# Tuning a nanobody against a Fusarium SnoaL-like protein

The target is a SnoaL-like domain-containing protein from Fusarium, and the binder is a nanobody. Every structure and every effect on binding described here comes from computation, with no experimental measurement behind it.

Target sequence: MLLSHLSIFLFAACGTSCTAPEPHTHDHKEDQTPANQQTYIKPLPCNAIIPAPSEQITSQRFQQFVNDFVVKKDLSGAFSLISSNYINHHPGAEDGPDAAWELLSPIWPNNTFQLRRTLFKGNFGWLNYHSSTAGEIIDKFRWENGCIVEHWDDGEVWPTAVVHEEL

Starting nanobody: QVQLQESGGGLVQAGGSLRLSCAGSGRTSSIFAIAWFRQAPGKEREFVSSILWIDGITVYRDSVKGRFTIARDNAANAVYLQMNSLKPEDTAVYYCAAFVGSFGNAYWGQGTQVTVSS

Here is the predicted structure of the unmutated complex.
Amino acid sequence: MLLSHLSIFLFAACGTSCTAPEPHTHDHKEDQTPANQQTYIKPLPCNAIIPAPSEQITSQRFQQFVNDFVVKKDLSGAFSLISSNYINHHPGAEDGPDAAWELLSPIWPNNTFQLRRTLFKGNFGWLNYHSSTAGEIIDKFRWENGCIVEHWDDGEVWPTAVVHEEL
Amino acid sequence: QVQLQESGGGLVQAGGSLRLSCAGSGRTSSIFAIAWFRQAPGKEREFVSSILWIDGITVYRDSVKGRFTIARDNAANAVYLQMNSLKPEDTAVYYCAAFVGSFGNAYWGQGTQVTVSS
Repeated sequence: MLLSHLSIFLFAACGTSCTAPEPHTHDHKEDQTPANQQTYIKPLPCNAIIPAPSEQITSQRFQQFVNDFVVKKDLSGAFSLISSNYINHHPGAEDGPDAAWELLSPIWPNNTFQLRRTLFKGNFGWLNYHSSTAGEIIDKFRWENGCIVEHWDDGEVWPTAVVHEEL
Repeated sequence: QVQLQESGGGLVQAGGSLRLSCAGSGRTSSIFAIAWFRQAPGKEREFVSSILWIDGITVYRDSVKGRFTIARDNAANAVYLQMNSLKPEDTAVYYCAAFVGSFGNAYWGQGTQVTVSS
């Protein structure tokens, strides 16, 4: 079910509302160039690598994913590392990469990201970044056979507290 | 949980206008965008427009750019889609979606029918 750090979902925001005082920010919207919104080609899903690659190789593939996803904003490259059997644990999310592709591909070029930190351990990768559109995000990815097969982003905390305890 | 409800659909003649609204209630941790999608019978659902939540940047599919405008209406606690110069090919069920989190996480409304007669 939904988690404890929910914010009230209201469309009310004084600074960016329809009634916002004439901020000059409106004038920059004329740079909505269609080329940025149209550039992604949906990739084939990630093919499982058999036998399973080492943790070190999987960590390198995770770093490739991070670089594609939030640094280069190459959504095609990022999604080429996602399995067709991908499971999204966010409440209300659909499984499989097609739902995520449909939602992200129109908007990803217009986001601005700042990478905070990454961690890869075992078969899990954690990614923390700032999104100009959504604020601070922590994502957790499970990897299997060189591909992303599961994802969590609702209520995730940075693992140094959890992982360091070495349960 | 987020619940979204679209309104404002209907029948209109070509060249006419409609204004769709997407009202939301409930709670979510992060919103990337509010978007409109549409689906005509026998076709795949397609992106129409979005407004990126924090910075207000608007995105449009090419075929609606200049005719459709997406905006927030804080007084009504809603996002609306103003559709002008409507064409028969704009006929579809229009859905709003609140894109939350980073990976395909969205809450969808039930849809509102828009029919543009020639």

Residues are numbered sequentially along each chain, without a standard antibody scheme.

In the starting model, the nanobody's CDR3 loop reaches into a largely hydrophobic pocket. Its Phe103 lies among the target's Phe65, Phe69, Phe79, Ile82, Tyr86, Phe141 and His151, while its Ser102 and Asn105 make hydrogen bonds nearby. The binder's framework and Phe99 rest on the target helix bearing Glu102, Leu103, Pro106 and Ile107. CDR1 and CDR2 meet the target around Thr133 and Ala134, and CDR1 also touches its N-terminal segment.

Each trial changes the nanobody and is compared with the working design, the best one so far.

## Trial 1: Arg27His

With Arg27His in CDR1, the nanobody is expected to bind about as well as before. Arginine lies against the target's Leu6, whereas histidine finds no lasting partner, so that contact seems to contribute little. The starting design is retained.

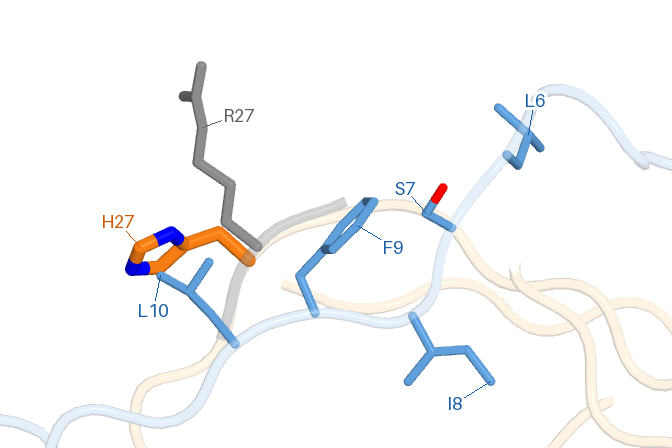
Arg27His beside target residues Leu6 to Leu10, with the old side chain gray, the new one orange and the target blue. Only one of the repeated predictions is pictured each time, with dashes for its possible hydrogen bonds; the text counts only contacts that most of the models share.

## Trial 2: Val59Ile/Phe103Pro/Gly104Val

The Val59Ile/Phe103Pro/Gly104Val variant is expected to be a far weaker binder and is dropped. The binder's Val59 in CDR2 and Gly104 in CDR3 only graze the target, while its Phe103 fills the pocket. The variant cannot be placed reliably. Exchanging that ring for proline, which also constrains the backbone, is a plausible cause, but the three replacements are not separated.

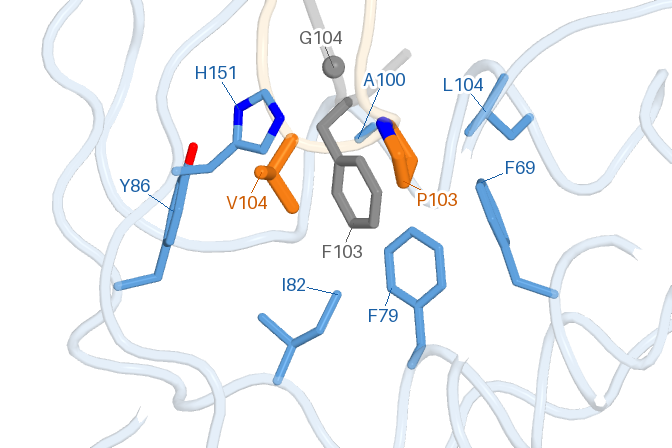
Phe103Pro and Gly104Val with target residues including Phe69, Phe79, Tyr86 and His151.

## Trial 3: Ile57Ser

Ile57Ser in CDR2 is expected to give a weaker binder, so isoleucine stays. It rests against the target's Asn110, and with serine the binding pose becomes uncertain. The larger side chain may support the edge of the interface or the loop's shape.

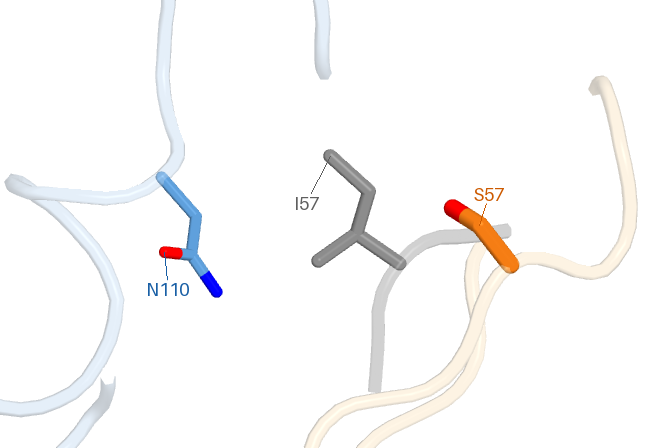
Ile57Ser next to the target's Asn110.

## Trial 4: Asn105Ser

A stronger binder is expected from Asn105Ser in CDR3, and it becomes the working design. Asparagine hydrogen-bonds to the target's Asn88 and Asp153 and leans on His90. Serine keeps the Asn88 and His90 contacts but lacks the Asp153 bond here. Meanwhile, the binder's Phe103 gains a backbone hydrogen bond to the target's Tyr86, and its Tyr107 reaches the target's Gly92. A smaller polar residue may let the loop settle more snugly.

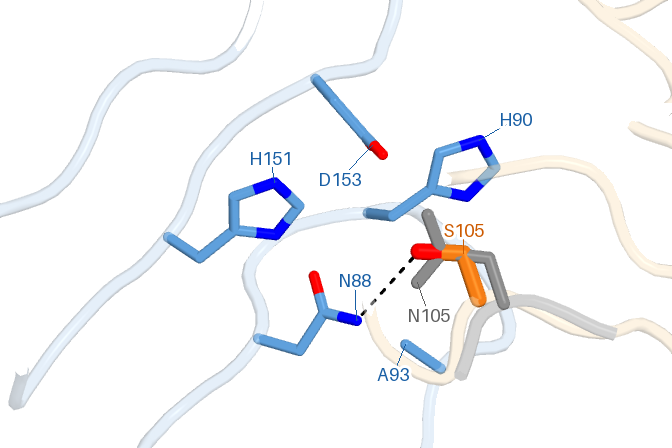
Asn105Ser among the target's Asn88, His90, Ala93, His151 and Asp153.

## Trial 5: Phe32Gly

Phe32Gly in CDR1 is expected to make the nanobody a weaker binder and is set aside. The ring contacts the target's Trp108, Ala134 and Ile137, while glycine merely brushes Thr133. The nanobody shifts, and its Ile54 loses hold of the target's Thr133 and Ala134, suggesting that the ring also helps position CDR2.

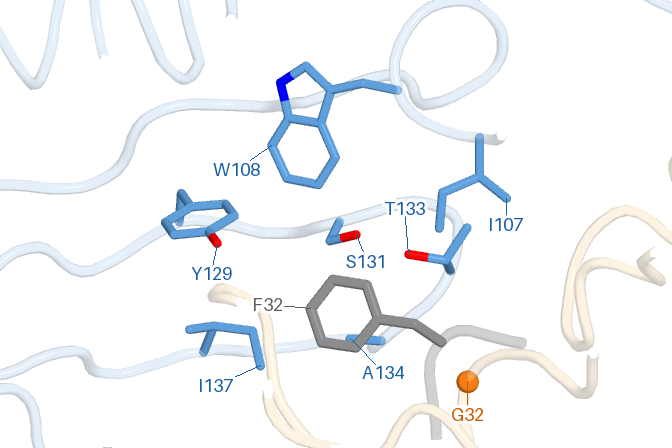
Phe32Gly with target residues including Trp108, Thr133, Ala134 and Ile137.

## Trial 6: Ile31Val

Ile31Val in CDR1 leaves expected binding essentially unchanged, and the working design stands. Isoleucine touches the target's Phe9, whereas the shorter valine only skims Thr133 and Ala134. The Phe9 contact appears dispensable.

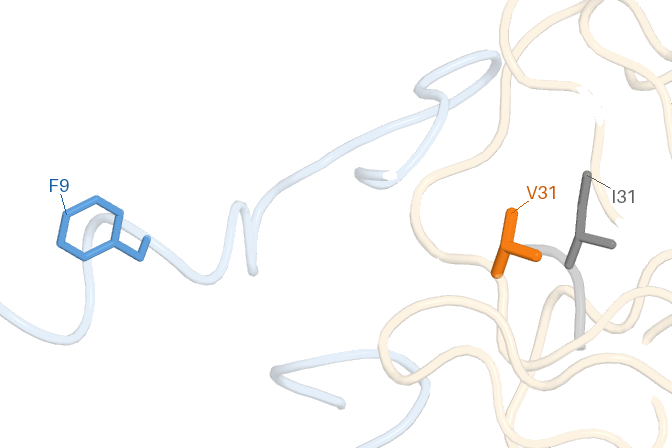
Ile31Val near the target's Phe9.

## Trial 7: Ser105Phe

With Ser105Phe, the design is expected to be a much weaker binder, so serine remains. Its hydrogen bond to the target's Asn88 gives way to a ring lying along the loop from His90 to Ala93. The pose moves, and the binder's Phe32 leaves the target's Trp108 and Ile137. This site seems to suit a compact hydrogen-bonding group better than a bulky nonpolar one.

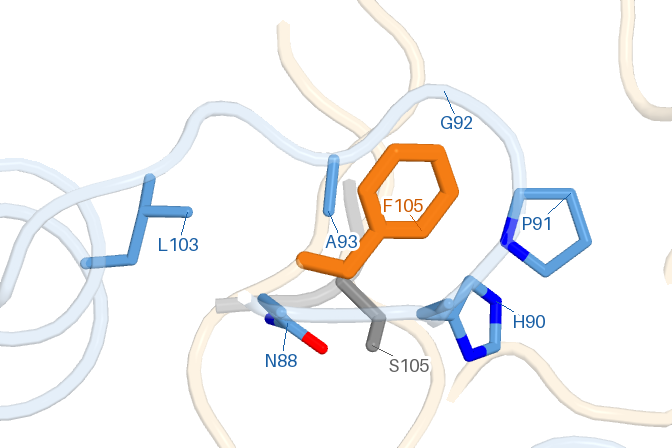
Ser105Phe near the target's Asn88 and His90 to Ala93, with the old binder laid onto the new pose.

## Trial 8: Phe103Tyr

Phe103Tyr is expected to yield a far weaker binder and is not kept. Phenylalanine sits in the aromatic pocket, its backbone bonded to the target's Tyr86 and Asn88. In the shifted pose, tyrosine instead lies against target residues including Leu104, Trp108 and Ile137, hydrogen-bonding to Asn111, Ser131 and Thr133. The pocket probably accommodates the added hydroxyl poorly, and the new bonds apparently do not compensate for leaving it.

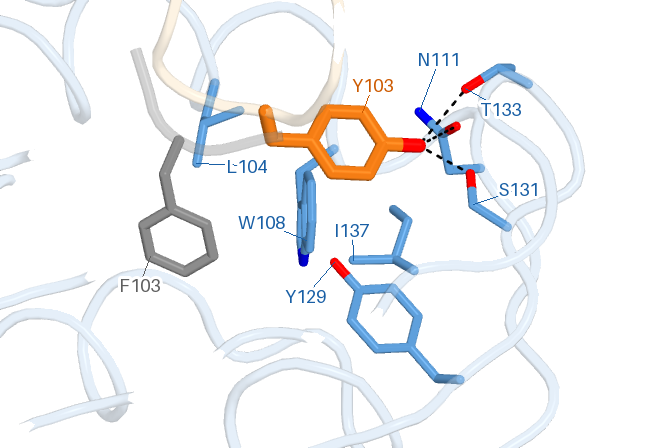
Phe103Tyr with the target's Leu104, Trp108, Asn111, Ser131 and Thr133, with the old binder laid onto the new pose.

## Trial 9: Ser102Lys

A much weaker binder is expected from Ser102Lys in CDR3, and it is discarded. Serine touches the target's Phe69 and hydrogen-bonds to Asp139 and, through its backbone, Asp153. Lysine gives up those bonds, lies among Phe69, Leu104, Trp108 and Tyr129, and hydrogen-bonds to Tyr129. Burying a positive charge in such hydrophobic surroundings may cost more than the extra packing returns.

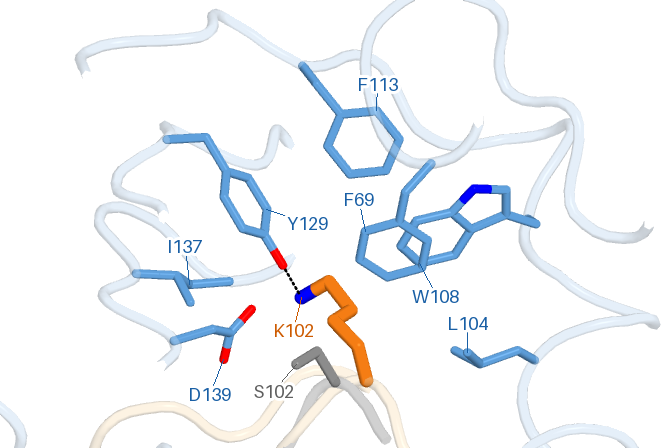
Ser102Lys among target residues including Phe69, Leu104, Trp108, Tyr129 and Asp139.

## Trial 10: Ile31Phe

The Ile31Phe variant is expected to be a comparable binder and is not adopted. Both side chains rest on the target's Phe9. Together with the valine result, this suggests that the position tolerates hydrophobic residues of quite different sizes.

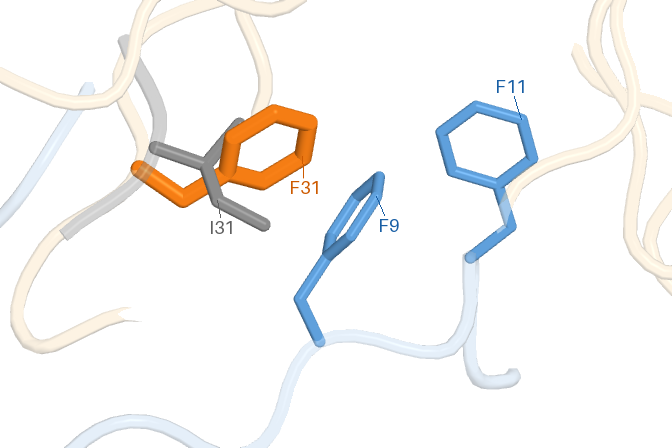
Ile31Phe beside the target's Phe9 and Phe11.

## Trial 11: Ser102His

Ser102His is expected to make a stronger binder and joins the working design. Like lysine, histidine trades serine's bonds to the target's aspartates for one to Tyr129, and it contacts Phe69, Leu104, Trp108 and Tyr129, as well as Ile137. The likely difference is chemical: a flat ring that can remain neutral suits an aromatic cavity better than a flexible, charged chain. The pose also adjusts, taking the binder's Phe32 from the target's Trp108 and Ile137 to Leu103.

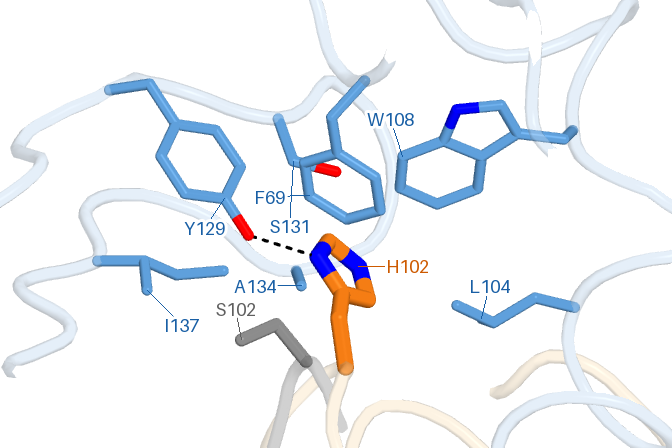
Ser102His among target residues including Phe69, Leu104, Trp108, Tyr129 and Ile137.

## Trial 12: Asp55Gly/Phe103Ser/Gly104Ser

Together, Asp55Gly/Phe103Ser/Gly104Ser are expected to produce a far weaker binder, and none is kept. The binder's Asp55 in CDR2 hardly reaches the target's Thr133, and its Gly104 makes only glancing contacts. No dependable pose emerges. Serine could not fill the space of the binder's Phe103, though the other replacements may contribute.

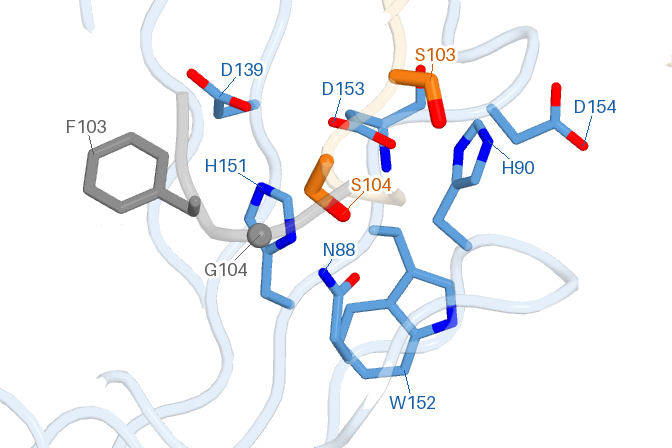
Phe103Ser and Gly104Ser near the target's Asn88, His90, Asp139 and His151, with the variant laid onto the earlier pose.

## Trial 13: Tyr107Ser

With Tyr107Ser in CDR3, a much weaker binder is expected, so tyrosine stays. It both packs against and hydrogen-bonds to the target's His90, while serine makes no stable contact. The pose shifts, and the binder's His102 loses the target's Phe69 and Leu104. The tyrosine may therefore brace CDR3 in the pocket.

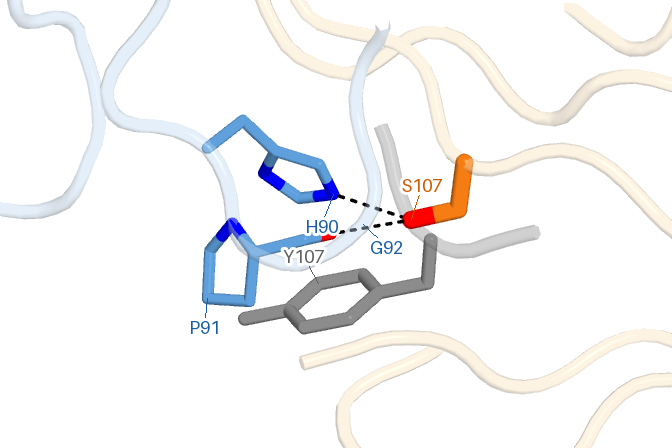
Tyr107Ser beside the target's His90, Pro91 and Gly92.

## Trial 14: Gly101Tyr/Gly104Arg/Ala106Leu

Gly101Tyr/Gly104Arg/Ala106Leu is expected to be a far weaker binder and is abandoned. All three original CDR3 residues touch the target only lightly, near Asp153, Asn88 and His90 respectively, and the variant has no trustworthy pose. Larger side chains may crowd the pocket or prevent backbone turns that glycine allows, but no single replacement can be blamed.

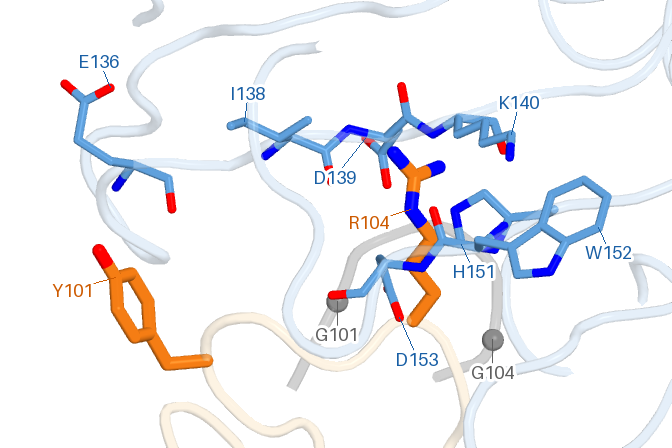
Gly104Arg and Gly101Tyr near the target's Asp139, Lys140, His151 and Asp153, with the variant laid onto the earlier pose.

## Trial 15: Phe32Ala

Phe32Ala is expected to give a much weaker binder and is left behind. The ring now spans the target's Leu103 and Ala134, whereas alanine touches Thr133 and Ala134. The nanobody moves, and its Val59 and Phe99 lose the target's Pro106 and Ala99, respectively. As with glycine, a small residue seems unable to hold the same seating.

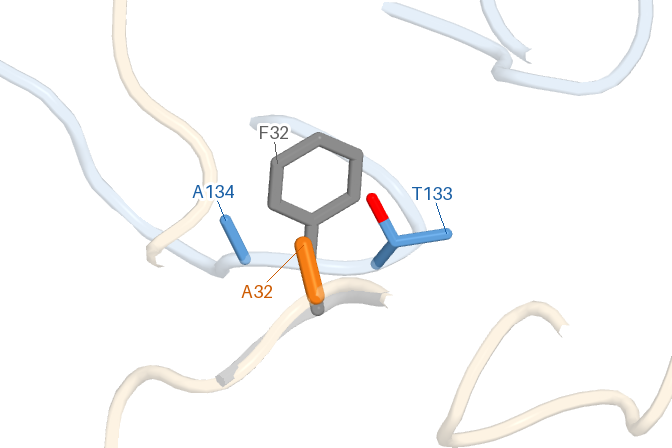
Phe32Ala near the target's Thr133 and Ala134, with the old binder laid onto the new pose.

## Trial 16: Phe103Asn

On its own, Phe103Asn is expected to make a far weaker binder, and phenylalanine is retained. The ring nestles against the target's Phe65, Phe69, Ile82 and Phe141, but with asparagine no convincing pose is found. A small polar amide is presumably a poor match for that nonpolar lining.

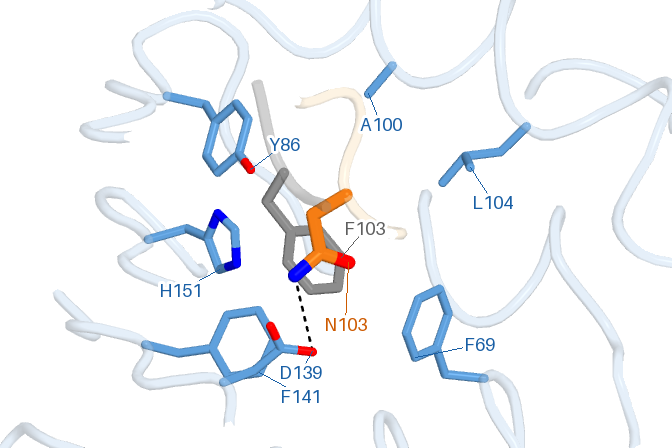
Phe103Asn with target residues including Phe69, Tyr86, Asp139, Phe141 and His151.

## Trial 17: Ile34Thr/Ile54Lys/Phe99Met

With Ile34Thr/Ile54Lys/Phe99Met, the nanobody is expected to be a stronger binder, and all three replacements enter the working design. The binder's position 34 in CDR1 has no steady target contact before or after. In CDR2, Ile54 rests on the target's Thr133, while lysine just grazes Ser132. In CDR3, Phe99 contacts the target's Ala99 and Leu103, while methionine reaches Leu103, Leu104 and Ile107.

The pose shifts, bringing the binder's Phe37 and Phe47 onto the target's Leu103 and Pro106, respectively, although its Tyr107 loses the hydrogen bond to the target's His90. Flexible methionine may follow the helix surface better, but its contribution is not isolated.

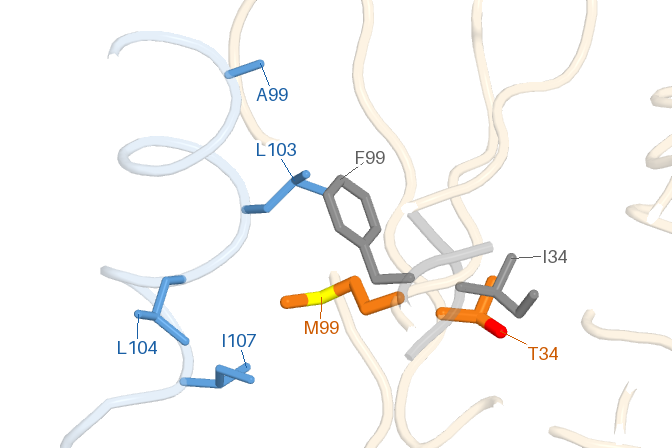
Phe99Met and Ile34Thr with the target's Ala99, Leu103, Leu104 and Ile107.

## The final design

The best design overall carries Ile34Thr/Ile54Lys/Phe99Met/Ser102His/Asn105Ser. It is expected to be a far stronger binder than the starting nanobody, and its interface is modelled with confidence.

Final nanobody: QVQLQESGGGLVQAGGSLRLSCAGSGRTSSIFATAWFRQAPGKEREFVSSILWKDGITVYRDSVKGRFTIARDNAANAVYLQMNSLKPEDTAVYYCAAMVGHFGSAYWGQGTQVTVSS

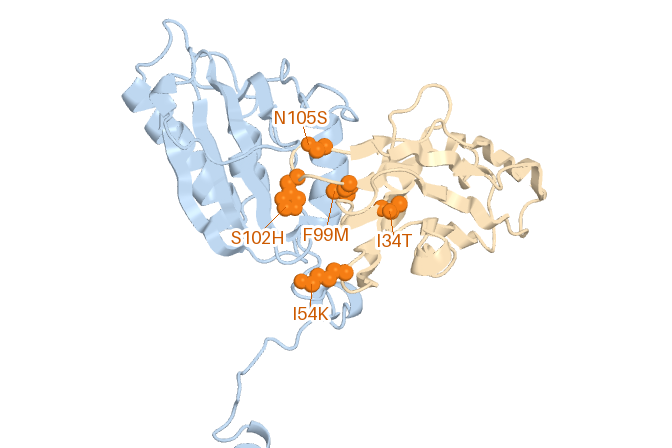
The final complex, with the target pale blue, the binder pale orange and the side chains that differ from the start as orange spheres.

## What this target wants from a binder

The predictions favor a CDR3 anchored by phenylalanine at binder position 103, with its ring in the pocket around the target's Phe65, Phe69 and Phe141 and its backbone bonded to Tyr86 and Asn88. At binder position 102 they favor histidine, which packs in the adjoining cavity and hydrogen-bonds to the target's Tyr129. At 105 they favor a small polar serine facing the target's Asn88, and at 107 a tyrosine against its His90.

Around this core, the models prefer the binder's bulky Phe32 and Ile57 to the smaller residues tried. Its Phe37, Phe47 and Met99 supply a hydrophobic face for the target helix around Leu103, though none is tested alone. Binder positions 27 and 31 appear forgiving.

The predictions argue against polar replacements at binder position 103, even tyrosine, and against lysine at 102, a bulky ring at 105 or small side chains at 32 and 107. The small CDR3 residues at 101, 104 and 106 are probably best left small, although that evidence comes only from combined replacements.